Interviewer: The target is the flowering-plant L18 ribosomal protein Heart Stopper: MEPFTLDVFISKRFVSASVTHRVTCRQVAVAGTNSKDIKAVLRSRSDIPACLAIGRILAERGREGDVYTASYTRRERGKFEGKIRAVVQSLFDNGIDIKVYLD

The starting binder is a nanobody, numbered sequentially rather than by an antibody scheme: EVQLVESGGGLVQPGGSLRLSCAASGFDFEYSSMSWVRQAPGKGLEWVAVIRGANSRTDYVDSVKGRFTISRDNAKKSLYLQMNSLRAEDTAVYYCARVEISLSYLGFLFPVRGQGTLVTVSS

Where does it sit?

Designer: On the target helix bearing R85, Q89, F92 and D93, and on neighboring strands. All structures and binding effects here are computed, not measured.

Interviewer: What about L103S+F108W, in CDR3?

Designer: Binder L103 rests against target I84, R85 and V100, its backbone hydrogen-bonding to R74, while binder F108 meets target F92. Predicted affinity falls. No reliable pose emerges, so the cause is unclear.

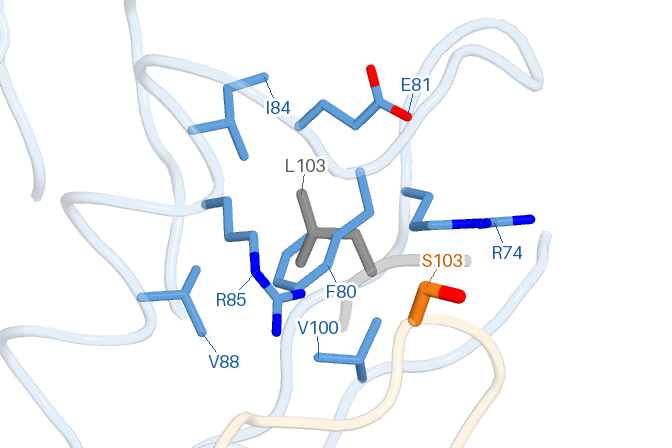
L103S near target R74, I84 and R85, with the old side chain gray, the new orange and target residues blue. Each close-up shows one of several predicted models, with close polar atoms joined by dashes; the text goes by what most predictions agree on, which may be fewer bonds.

Interviewer: And E100N+I101M+L106I?

Designer: Binder E100 grazes target Q89. Binder I101 lies against target Q89 and F92, and binder L106 against target V100 and L102. Predicted binding is greatly reduced. The placement is uncertain, but reshaping two hydrophobic contacts may spoil their fit.

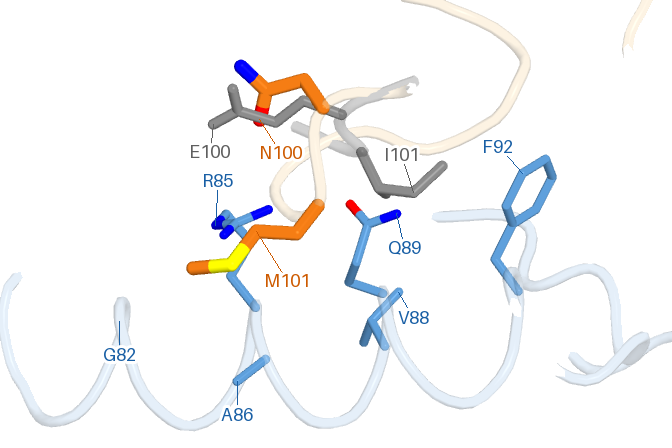
I101M+E100N overlaid on the earlier pose, near target R85, Q89 and F92.

Interviewer: How does I101V+L103T+F108Y fare?

Designer: The original side chains line the target helix from I84 to F92. This design is inferior by the score and has no dependable pose. Smaller or more polar replacements may cover the helix less well.

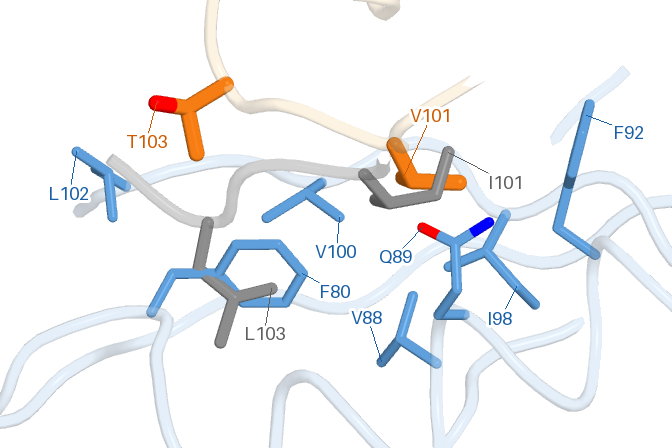
I101V+L103T near target V88, Q89 and F92.

Interviewer: What of S32Y+N55T+L103M?

Designer: Binder S32, in CDR1, has no stable contact. N55, in CDR2, brushes target R63, N94 and G95, and binder L103 meets target I84, R85 and V100. The combination is computed to be unfavorable, with no trustworthy geometry to explain why.

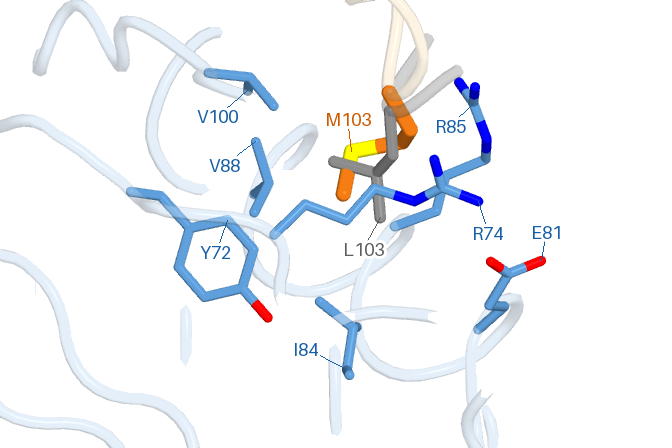
L103M near target I84, R85 and V100.

Interviewer: And L103S+Y105T+F108W?

Designer: This repeats the first design's mutations, facing target R85 and F92, and also replaces binder Y105, which has no steady partner. Predicted affinity rises, making this the current lead. Binder S103 meets target R85, W108 covers target F92, and T105 skims target R74 and V100. Binder I101 gains packing with target R85, L106 with target Y72, and the S104 backbone bonds to target R74.

Only Y105T separates this from the first design, so it makes the difference in that background, perhaps by letting the loop settle differently.

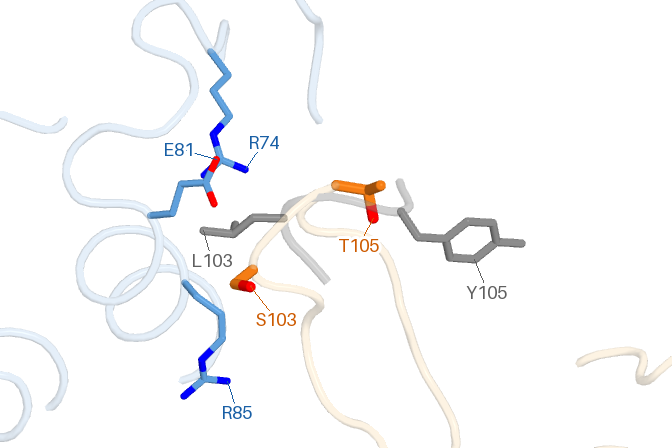
L103S+Y105T near target R74, E81 and R85, with the old binder overlaid on the new pose.

Interviewer: What does R52Y+R57Y+W108L do?

Designer: Both CDR2 arginines form salt bridges with target D97, and binder R52 and W108 touch target F92. Predicted affinity falls sharply. The pose is unresolved, but neutral tyrosines cannot replace those charge pairs, a plausible cause.

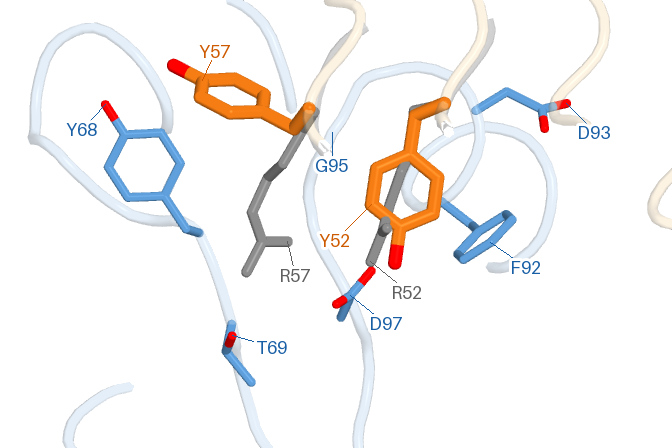
R52Y+R57Y overlaid on the earlier pose, near target Y68, F92 and D97.

Interviewer: How about N55S+S104R?

Designer: Binder N55 only brushes the target around N94, and binder S104 bonds to target R74 through its backbone. Predicted binding is improved, and both mutations join the current lead. Binder S55 now nestles against target N94, while R104 keeps the backbone bond. The smaller serine may fit the helix end better, though neither mutation is tested alone.

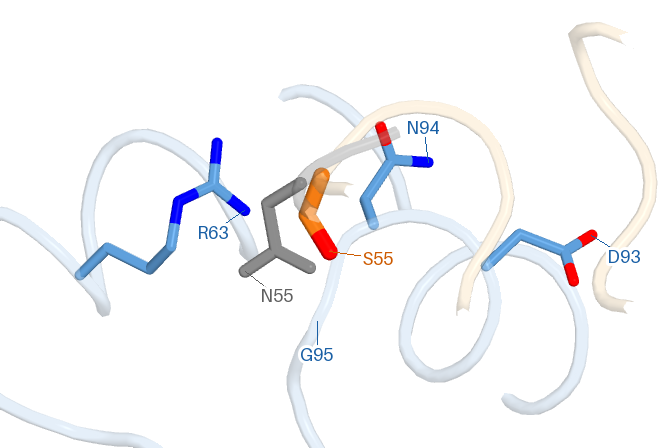
N55S near target R63, N94 and G95.

Interviewer: And A54G+S56D+I101S?

Designer: Binder A54 shares a backbone hydrogen bond with target D93, and binder S56 has no regular contact. Binder I101 spans target R85, V88, Q89 and F92. The set is predicted to be very damaging. No pose is convincing, but losing isoleucine's broad nonpolar surface is a likely cost.

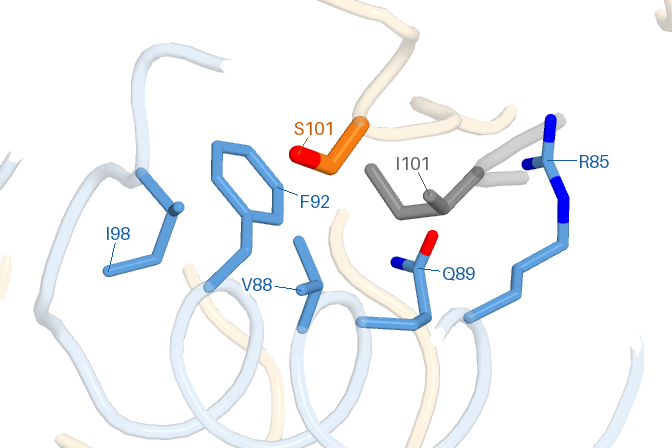
I101S near target R85, V88, Q89 and F92.

Interviewer: What happens with Y31I+A54G+S102D?

Designer: Binder Y31 grazes target D93, A54 has that backbone bond, and binder S102 grazes target R85. This is computed to be favorable and becomes the current lead. Those contacts persist, while binder R52 trades packing against target D93 for a hydrogen bond to the target F92 backbone. Glycine may ease the turn, or aspartate may complement target R85, but the contacts don't settle it.

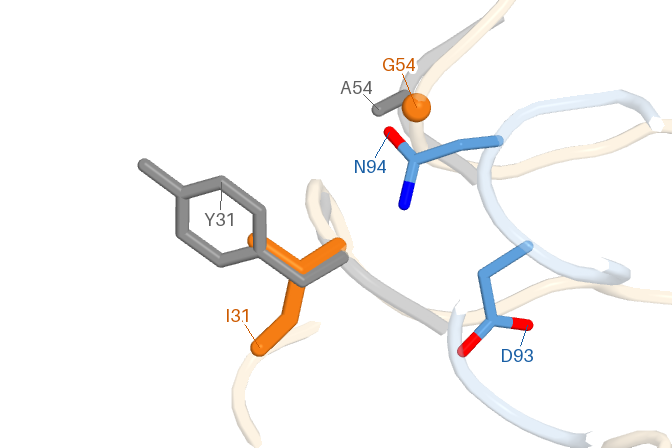
A54G+Y31I near target D93 and N94.

Interviewer: What about S33H+L106D?

Designer: Binder S33 touches target F92 and hydrogen-bonds to D93. Binder L106 sits among target Y72, R74, I84, R85, V88 and V100. Predicted affinity falls steeply, leaving no credible pose. Burying a charge in that largely nonpolar patch is probably costly, and histidine may crowd the helix.

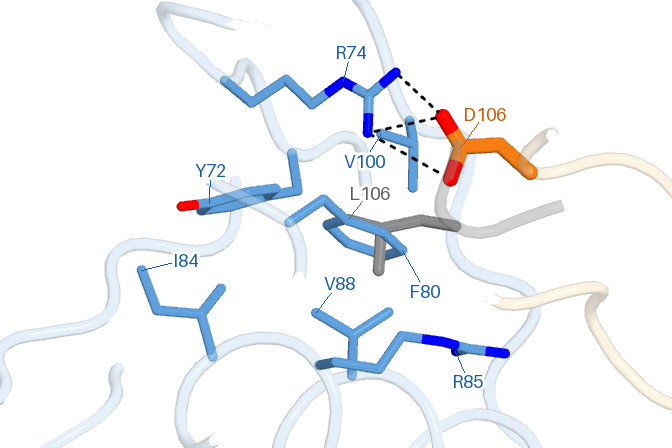
L106D near target Y72, I84, V88 and V100.

Interviewer: And S55I+R57S+L106I?

Designer: Binder S55 meets target N94, and L106 fills the same patch. Binder R57 pairs with target D97 and bonds to the target Y68 and G95 backbones. The design is far inferior by the score. Binder I55 adds contact with target R63 and G95, but S57 disengages and I106 retains only target V88 and V100. Binder G53 also loses its backbone bond to target D93, and I101 its packing with target F92. The losses apparently outweigh the gain.

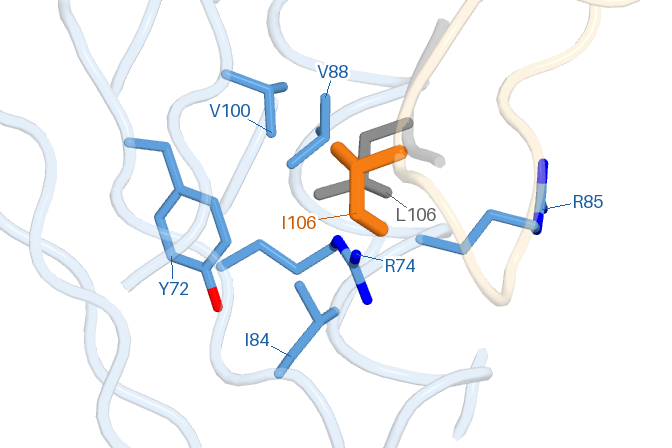
L106I near target Y72, I84, V88 and V100.

Interviewer: How does R52G+G54K do?

Designer: Binder R52 engages target F92 and D97, while G54 bonds to the target D93 backbone. Predicted binding is much reduced. Binder G52 holds no contact, K54 merely skims target N94, and neither binder G53 nor K54 bonds to target D93. The turn seems to lose its hold on the helix end.

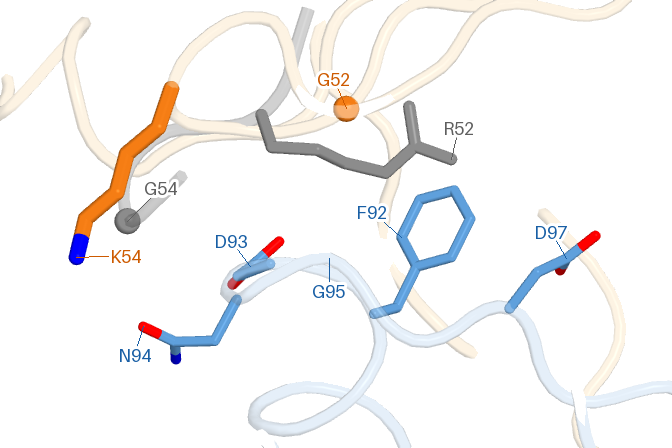
R52G+G54K near target F92, D93 and D97.

Interviewer: What of I31M+V50Y+G54S?

Designer: Binder I31 and V50 lightly touch target D93 and F92 respectively, and G54 makes its backbone bond. This is computed to be strongly unfavorable. Without a reliable pose, crowding by the bulky tyrosine is only a guess.

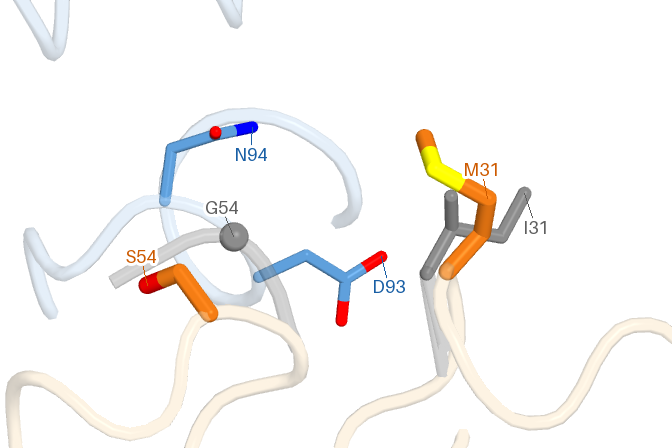
G54S+I31M overlaid on the earlier pose, near target D93 and N94.

Interviewer: And V50I+R52K+W108M?

Designer: All three original residues border target F92, and binder R52 also pairs with target D97. Predicted affinity falls. Yet every replacement touches F92, binder K52 keeps the salt bridge, and binder D59 no longer sits near the like-charged D97. The contacts don't explain this result.

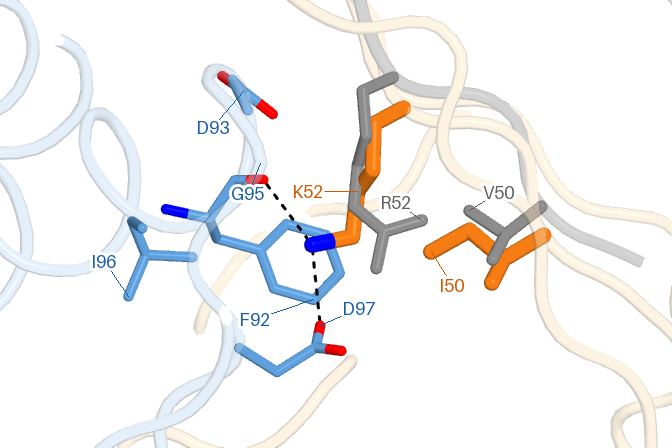
R52K+V50I near target F92 and D97.

Interviewer: What does R52P+G54A+R57Q give?

Designer: The binder's arginines pair with target D97, and its glycine bonds to target D93. Predicted binding is severely reduced, and the placement is unclear. Earlier leads carry alanine at binder position 54, so suspicion falls more on the lost charges or proline's rigid backbone.

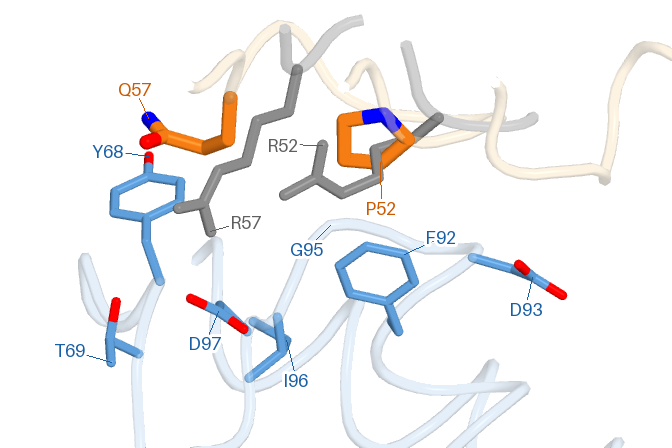
R57Q+R52P near target Y68, F92 and D97.

Interviewer: How about R52Y+R57S?

Designer: Besides meeting target D97, these arginines bond to the target backbone at F92, Y68 and G95. Replacing them is predicted to be highly damaging. No firm pose results, but with nothing else mutated, the pair appears important, probably for both charge and reach.

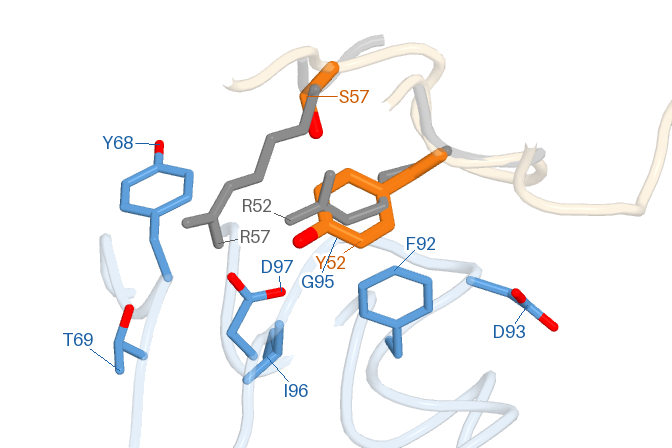
R52Y+R57S overlaid on the earlier pose, near target Y68, G95 and D97.

Interviewer: And R52V+T105W+W108Y?

Designer: Binder R52 and W108 flank target F92, and binder T105 grazes target V100. By the score, this is far inferior to the current lead, and its geometry is uncertain. Valine cannot form a salt bridge with target D97, and renewed bulk at binder position 105 may unsettle CDR3.

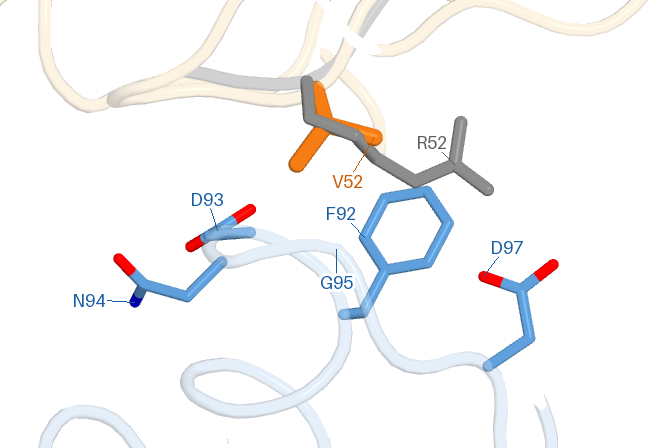
R52V overlaid on the earlier pose, near target F92 and D97.

Interviewer: What about R52I+S55D+R57K?

Designer: The binder's arginines hold target D97, while its serine rests on target N94. Predicted affinity falls a long way, with no clear pose. Lysine keeps one positive charge, but losing the other and adding aspartate probably suits this acidic surface poorly.

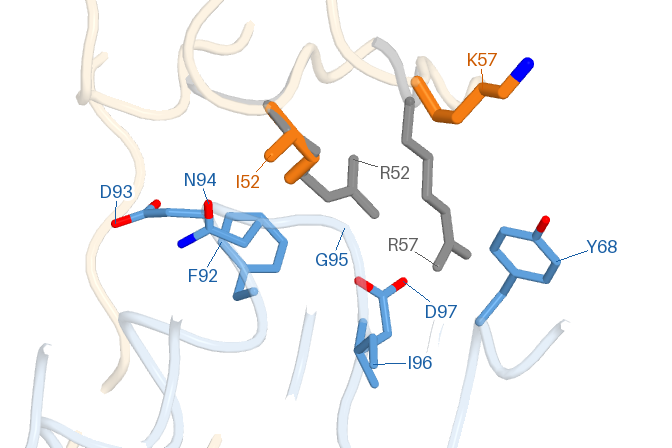
R57K+R52I overlaid on the earlier pose, near target F92, D93 and D97.

Interviewer: Which design is best overall?

Designer: The one carrying Y31I+A54G+N55S+S102D+L103S+S104R+Y105T+F108W. Its predicted binding is far better than the starting nanobody's, and its interface is modelled with confidence: EVQLVESGGGLVQPGGSLRLSCAASGFDFEISSMSWVRQAPGKGLEWVAVIRGGSSRTDYVDSVKGRFTISRDNAKKSLYLQMNSLRAEDTAVYYCARVEIDSRTLGWLFPVRGQGTLVTVSS

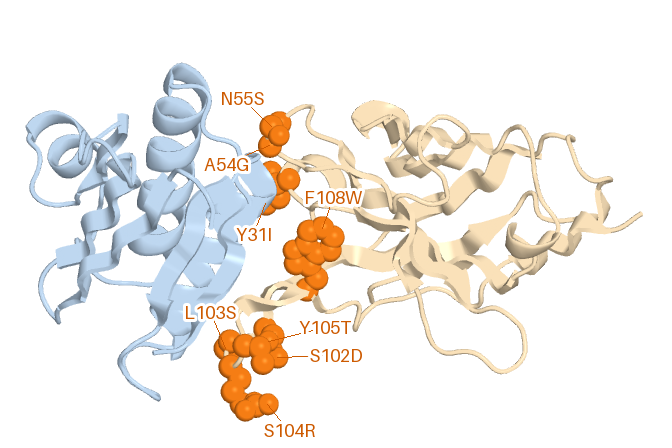
The final complex, with the target pale blue, the binder pale orange and side chains that differ from the start as orange spheres.

Interviewer: So what does this target want from a binder?

Designer: The predictions favor arginines at binder positions 52 and 57 to meet target D97 and the nearby backbone. Between them, they favor a compact turn, with binder G53 and G54 bonding to target D93 and binder S55 against target N94.

They also favor hydrophobic cover: binder I101 along the helix, L106 in the patch around target I84, V88 and V100, and binder V99 and W108 on target F92, which the binder's small S33 also touches. At binder position 105, threonine is preferred to tyrosine, at least alongside S103 and W108.

They argue against removing the CDR2 positive charges, crowding that turn, or putting polar residues at binder positions 101 and 106. Since the mutations come in groups, most of these single-position preferences remain inferences.